# Substitutions in a minibinder for a BON domain protein

The target is a BON domain-containing protein from Pseudomonadota.

Target sequence: MKTMTSLTTLALAAALGLGSLASPAQAQTASSSEHSSSMGQAGSDAWITTKVKTELATTKGVSSTDISVQTVDGVVTLTGVLPTKVAVKKAVAAAQSIKGVKSVDDSGLKVK

Starting minibinder: DFIKMEAMLILGFIDRLDTLVRRFRAGDDLRRIIRDYRRLIRDIDRGIRRMPDPDDRETLIKVRRVIVEKLEEVEEALANQ

All structures and binding outcomes here are computed predictions, not measurements.

1. What does F2Q do at the start of the binder's first helix? It trades an aromatic ring for a polar amide. The model cannot place the starting design reliably on the target, so F2 has no known partner. The variant is about as likely to bind, by the model, and its placement is still uncertain. The start remains the running best.

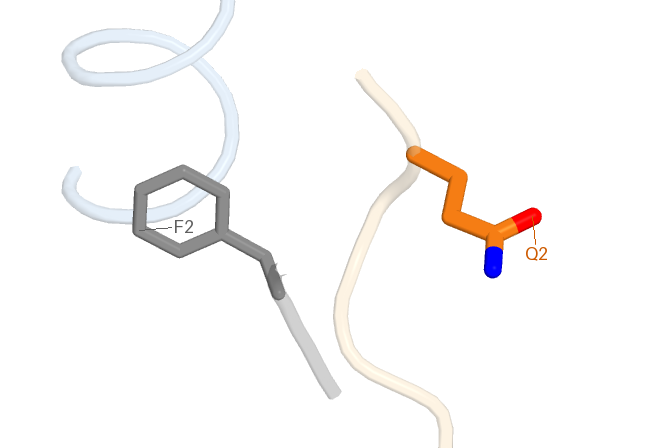
F2Q, with the old binder overlaid on the new pose, the old side chain gray and the new one orange; target residues, blue in close-ups, are too distant to appear. The close-ups each come from a single predicted structure, whose polar contacts are dashed; the description keeps to bonds found in a majority of the models.

2. How do R16K, D18A and R22A fare together? These helix 1 residues have no assignable contacts; the first keeps its positive charge, while the others lose theirs and shrink to alanine. By the model, binding becomes less likely. No dependable pose emerges to show which substitution is responsible.

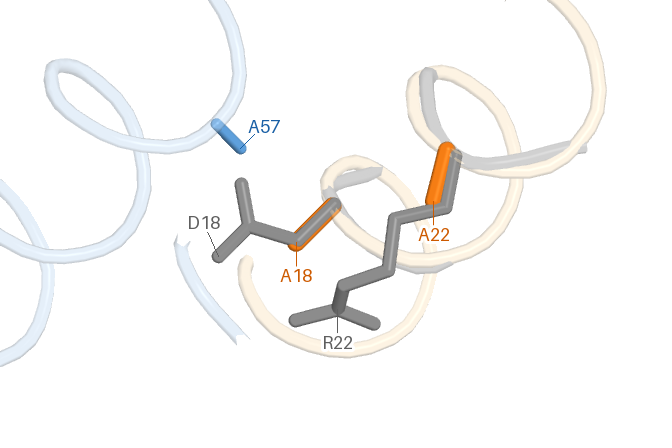
D18A and R22A with target A57, the old binder overlaid on the new pose.

3. What about F2T and L11N in helix 1, with R39F in helix 2? Two hydrophobic residues turn polar and a charged one turns aromatic, all at sites without established partners. The predicted chance of binding hardly moves. The binder still lacks a settled position, and opposing effects could be cancelling.

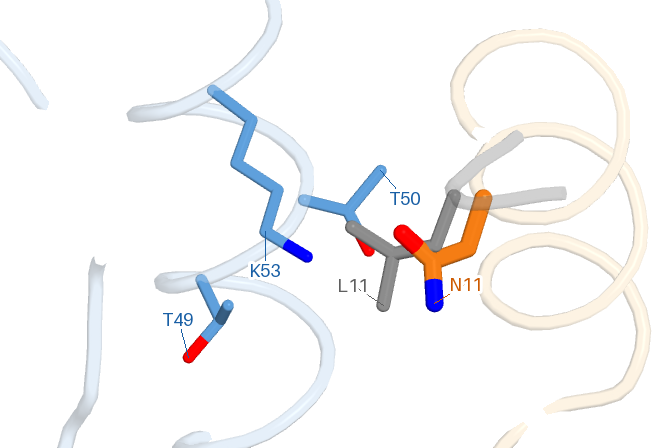
L11N, shown with target T49, T50 and K53.

4. Does G47E matter in helix 2? The glycine has no known target contact, and glutamate generally suits a helix better. The model finds this variant about as likely to bind as the running best. Any gain in helix stability is apparently too little to define an interface.

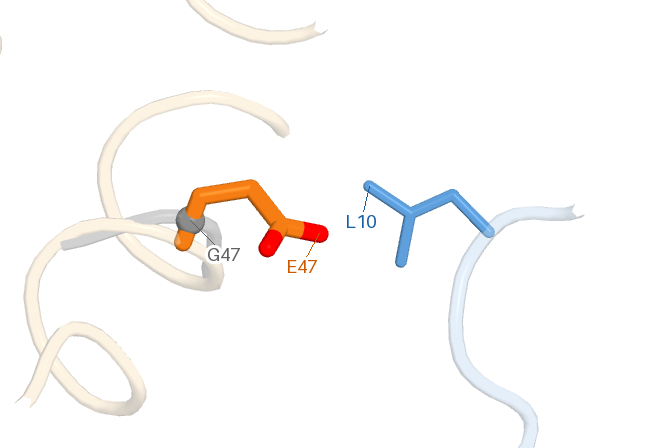
G47E with target L10, the old binder superimposed on the new pose.

5. What follows from D15L, T19Q and V21S? Along helix 1, where contacts are undefined, an acid becomes hydrophobic, a polar residue lengthens and a valine becomes polar. This design is less likely to bind, by the model. Its placement is too uncertain to suggest why.

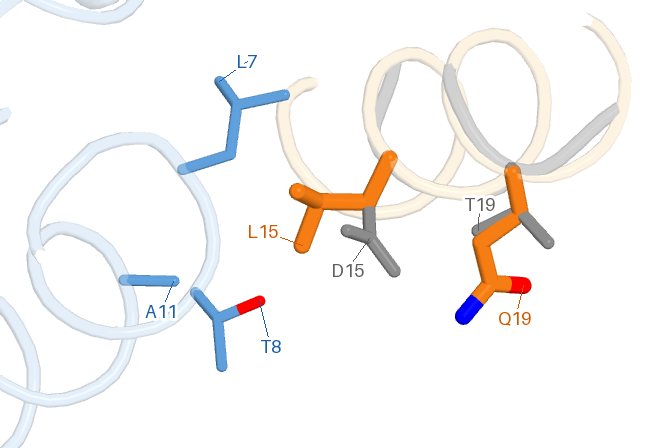
D15L and T19Q in an overlay of the old binder on the new pose, with target L7, T8 and A11.

6. How does the binder respond to I10A and K62R? The first trims a hydrophobic side chain in helix 1, and the second exchanges positive residues in helix 3. Neither original has a reliable partner. The prediction is essentially unchanged, although without a trustworthy pose this says little about what a formed interface would tolerate.

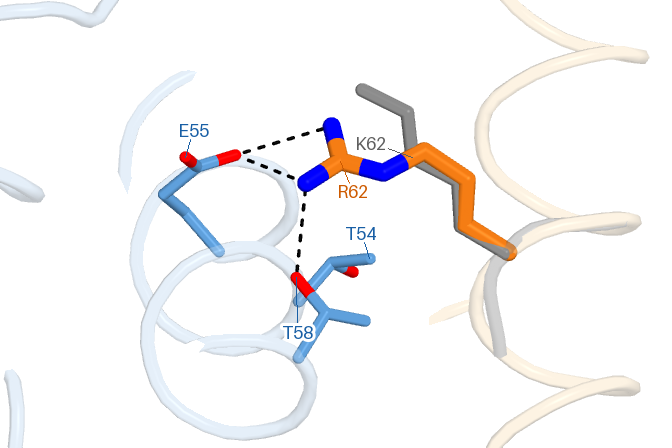
K62R with target T54, E55 and T58, the old binder overlaid on the new pose.

7. What happens when A7T accompanies D15L? Both sites lie in helix 1 without defined contacts, and threonine adds a branch and a hydroxyl group. The model rates the pair less likely to bind than the running best. Again there is no clear pose, and neither substitution is tested alone.

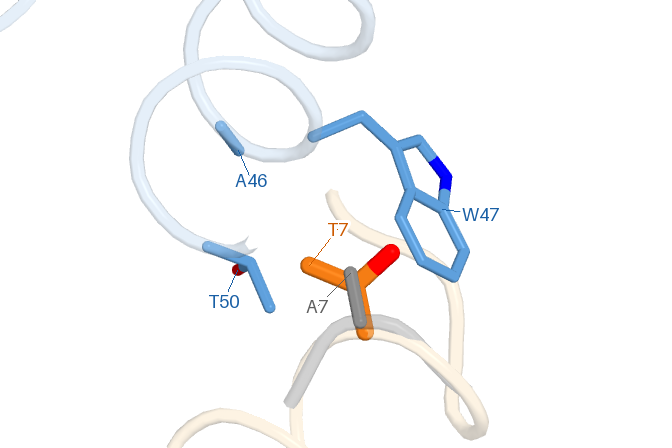
A7T with target A46, W47 and T50, the old binder superimposed on the new pose.

8. Do A7S, R39T and T59E change the picture? They place a small polar residue in each of the first two helices and an acid in the third, replacing residues with unknown partners. Binding is about as likely as before, by the model, and the interface remains unresolved.

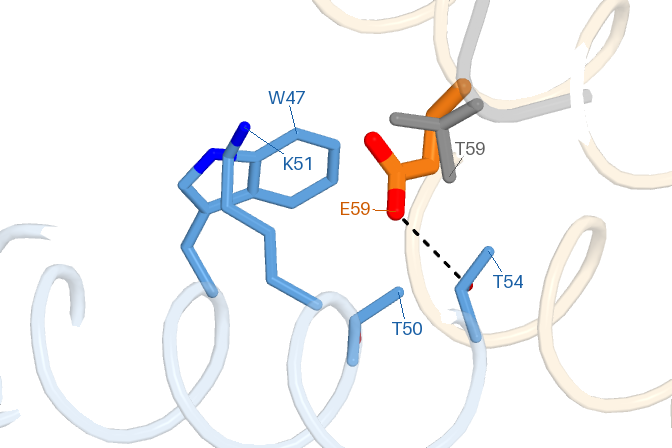
T59E, shown with target W47, T50, K51 and T54.

9. What comes of D15F with K62H? Rings replace charged side chains in helices 1 and 3, neither with an established contact. The result is less likely to bind, by the model. Every trial replacing binder D15 with a hydrophobic residue has fallen behind, which hints that the acid is useful, but accompanying substitutions and uncertain poses leave that unproven.

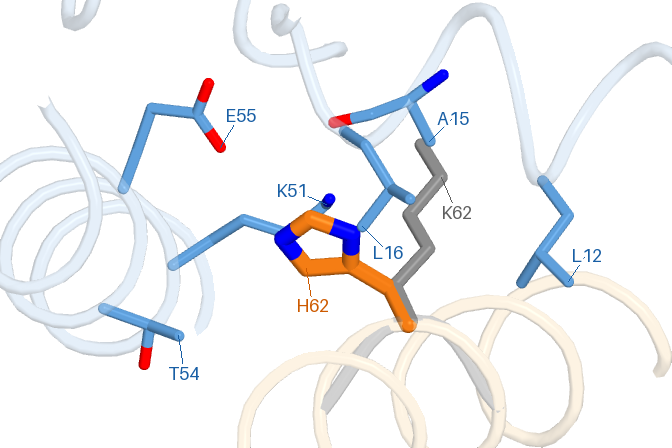
K62H with target L12, A15, L16, K51, T54 and E55, the old binder overlaid on the new pose.

10. Where do L11A, R25V and D56Y lead? They shorten a leucine and remove a positive charge in helix 1, and make an acid aromatic in helix 3. None of the old residues has a known partner. The predicted likelihood of binding falls, with no reliable contacts to account for it.

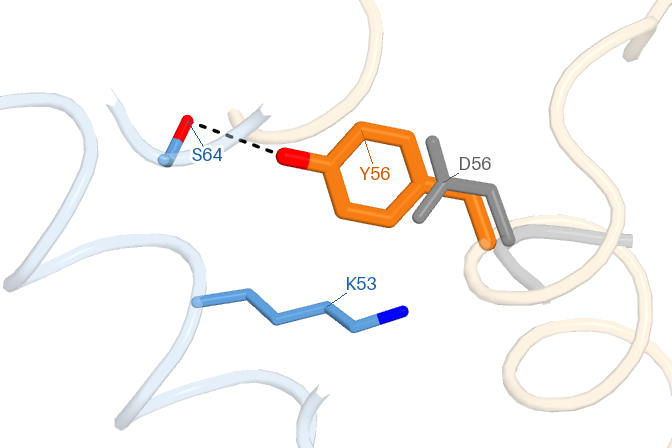
D56Y with target K53 and S64, the old binder superimposed on the new pose.

11. What does A7Q do alone? A longer, polar side chain replaces a helix 1 alanine whose contacts are undefined. The model sees no real difference in the chance of binding and still cannot position the binder with confidence.

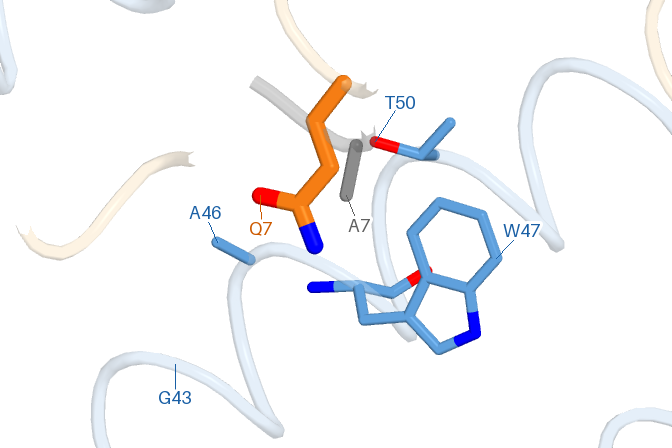
A7Q, shown with target G43, A46, W47 and T50.

12. How does L11T compare? This helix 1 leucine, also without an assignable partner, becomes smaller and more polar. By the model, the variant is roughly as likely to bind, and its pose stays unsettled. The starting design is still the running best.

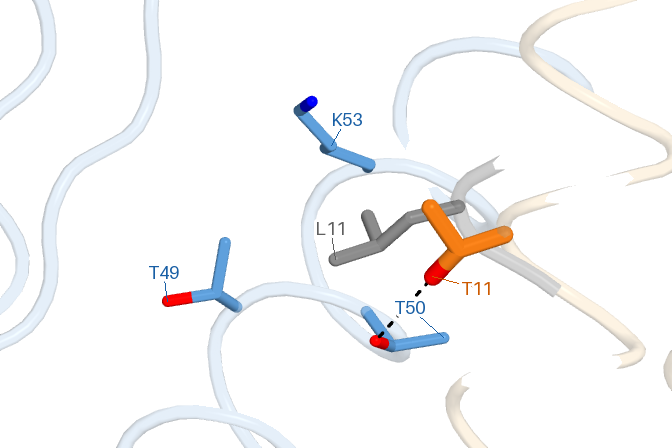
L11T, shown with target T49, T50 and K53.

13. What is the effect of K4L and E6V? Two charged residues early in helix 1, neither with defined contacts, become hydrophobic. The design is more likely to bind, by the model, and becomes the running best, carrying both substitutions forward. It now has a credible pose, in which binder V6 rests against target W47 and binder L4 grazes target A46. Nonpolar side chains plausibly suit this patch of target helix because they avoid the cost of burying charges, though the trial cannot divide the credit.

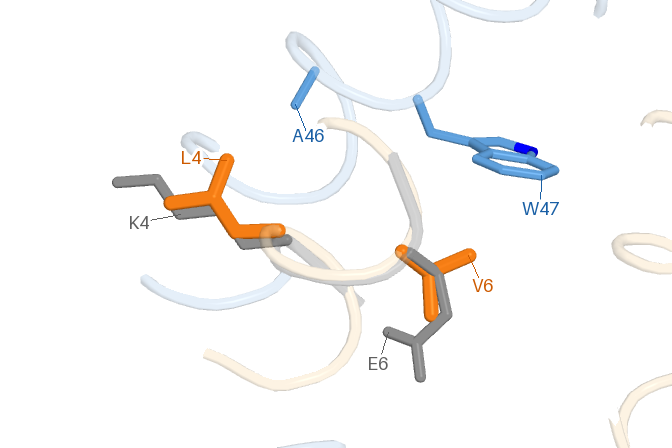
K4L and E6V with target A46 and W47, the old binder overlaid on the new pose.

14. Does L4T make a difference? Binder L4 only brushes target A46, and threonine is shorter and more polar. The modelled chance of binding stays about level, so the running best keeps leucine. T4 makes no lasting target contact, while binder V63 gains one with target T54. Leucine's light touch therefore seems dispensable, suggesting that the previous gain owes more to E6V or to removing the lysine.

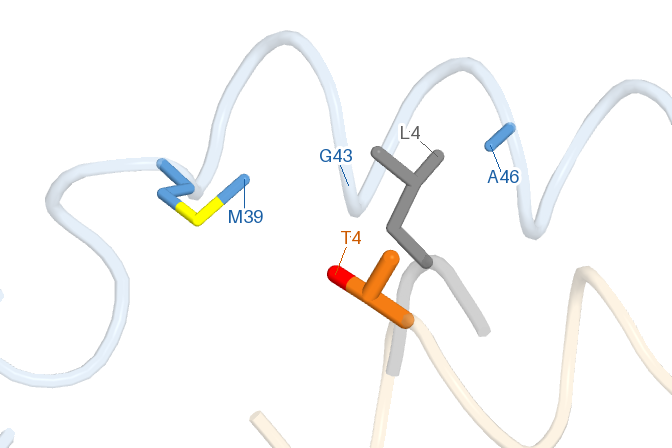
L4T, shown with target M39, G43 and A46.

15. What happens with I14W, D55E and D56P? In helix 1, I14 lies against target K53 and T54. In helix 3, D55 has no steady partner and D56 touches target W47. By the model, this combination is far more likely to bind, and all three substitutions enter the running best. Binder W14 keeps the isoleucine's contacts, reaches target A57 and hydrogen-bonds to target T54. Binder E55 meets target W47 and forms a salt bridge with target K51, while P56 stays against that same tryptophan. Elsewhere, binder D18 exchanges a hydrogen bond to target S64 for a salt bridge with target K53, binder K62 meets target T54, and binder V66 leaves target T58. Tryptophan's broad ring, glutamate's extra reach and proline's rigidity near the start of a helix could each contribute, but none is isolated.

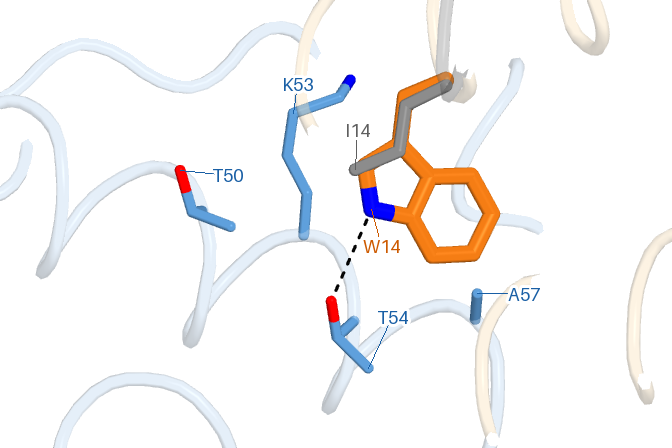
I14W with target T50, K53, T54 and A57, the old binder superimposed on the new pose.

16. How do D1L, L11V and E55N play out? At the binder's tip, D1 skims target M39, G40 and G43. Binder L11 sits against target T49, T50 and K53, and binder E55 touches target W47 while pairing with K51. The model judges the variant far less likely to bind, and it is dropped. L1 has no stable contact, V11 only grazes target T50, and N55 just brushes target W47 and K51, although binder T59 now meets that tryptophan. Shorter side chains and the lost salt bridge probably weaken the hold of both helices, in unknown shares.

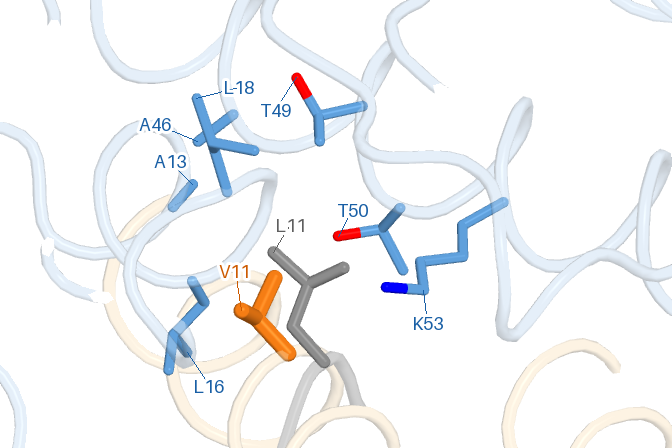
L11V, shown with target A13, L16, L18, A46, T49, T50 and K53.

17. What does L4Y do? In the running best, this helix 1 leucine now lies against target G43. With tyrosine, binding is more likely, by the model, and the substitution is kept. The pose shifts, and Y4 covers target A42, G43 and A46. Such small residues leave a shallow surface on a helix, which a flat ring probably covers better than leucine or threonine can.

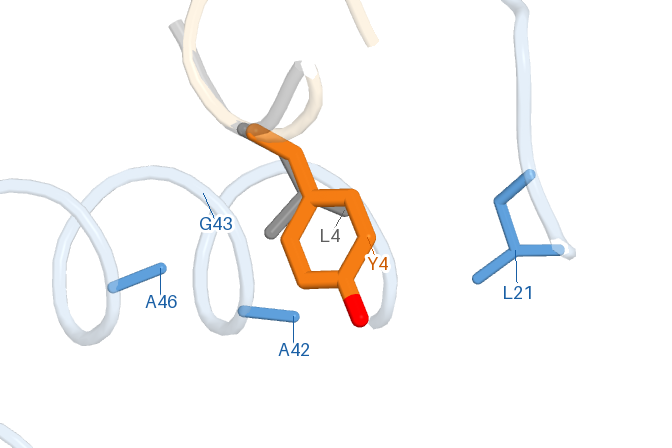
L4Y with target L21, A42, G43 and A46, the old binder overlaid on the new pose.

18. How does L11F fare? Binder L11, in the middle of helix 1, contacts target T49 and T50, and phenylalanine is bulkier but still hydrophobic. The predicted likelihood of binding drops sharply, so leucine stays. F11 retains both partners and adds target A46, but the binder moves. Its R25 gains a hydrogen bond to target T65, and its T59 meets target W47. Meanwhile, its D1 and Y4 lose target M39 and A42 respectively, and its A7 loses a backbone hydrogen bond to target T50. The ring seems to gain local contact by displacing the start of helix 1.

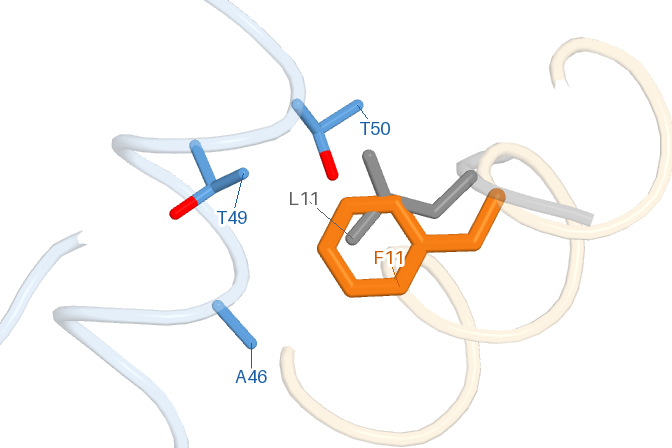
L11F, shown with target A46, T49 and T50.

19. What about I10Y with D53P? Binder I10 in helix 1 nestles against target W47 and T50, while binder D53 sits in a loop without a steady partner. This pair is far less likely to bind, by the model, and the running best stands. Y10 touches the same residues and P53 still has no partner, but the pose changes. Binder R25 and T59 gain the same contacts as in trial 18. Binder D1 and I3 lose target M39 and G43 respectively, and binder D18 loses its hydrogen bond to target T65. Tyrosine may crowd the interface, or proline may distort the loop; the trial cannot separate them.

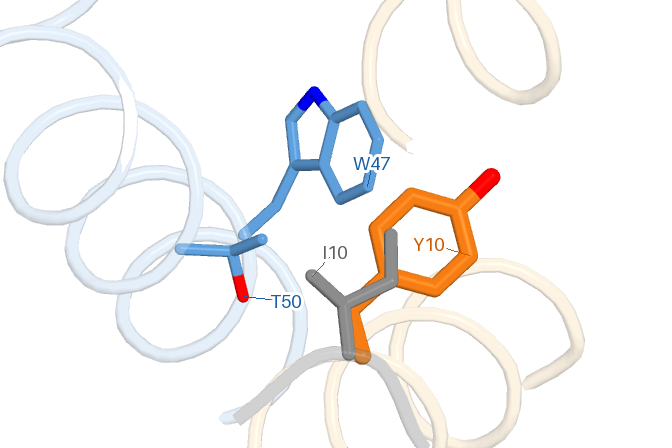
I10Y, shown with target W47 and T50.

The best design overall comes from trial 17. It differs from the start by K4Y, E6V, I14W, D55E and D56P, has a confidently predicted interface, and is far more likely to bind, by the model.

Its sequence: DFIYMVAMLILGFWDRLDTLVRRFRAGDDLRRIIRDYRRLIRDIDRGIRRMPDPEPRETLIKVRRVIVEKLEEVEEALANQ

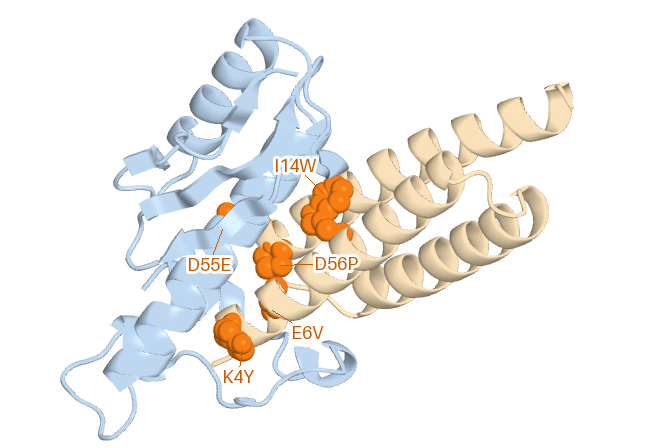
The whole final complex, with the target pale blue, the binder pale orange and side chains that differ from the start as orange spheres.

The predictions favor a binder whose first helix lays a largely nonpolar face along the target from M39 to A57. Aromatic side chains appear to suit two binder positions: Y4 over target A42, G43 and A46, and W14 across target K53, T54 and A57. Only the tyrosine's benefit is shown in isolation. The rest of that face is aliphatic, with binder I3, A7 and I10 around target W47, and binder L11 against target T49 and T50. Binder V6 arrives with a predicted gain but has no steady contact in the best design.

Around this core, the favored design uses complementary charges, pairing binder D18, R25 and E55 with target K53, D66 and K51 respectively. Binder D18, V21 and R22 also gather around target T65. Helix 3 supplies a second line of contact, with E55 and P56 on target W47, T59 and K62 on target T54, and V66 on target A57, although binder K62 sits close to the like charge of target K51.

The clearest thing to avoid, by the model, is phenylalanine at binder position 11. Combined substitutions also caution against shortening the binder's L11 while neutralizing E55, pairing I10Y with D53P, making D15 hydrophobic, or stripping the charges from D18, R22 and R25. The predictions favor added bulk where it covers more of the target without unseating the rest of the helix.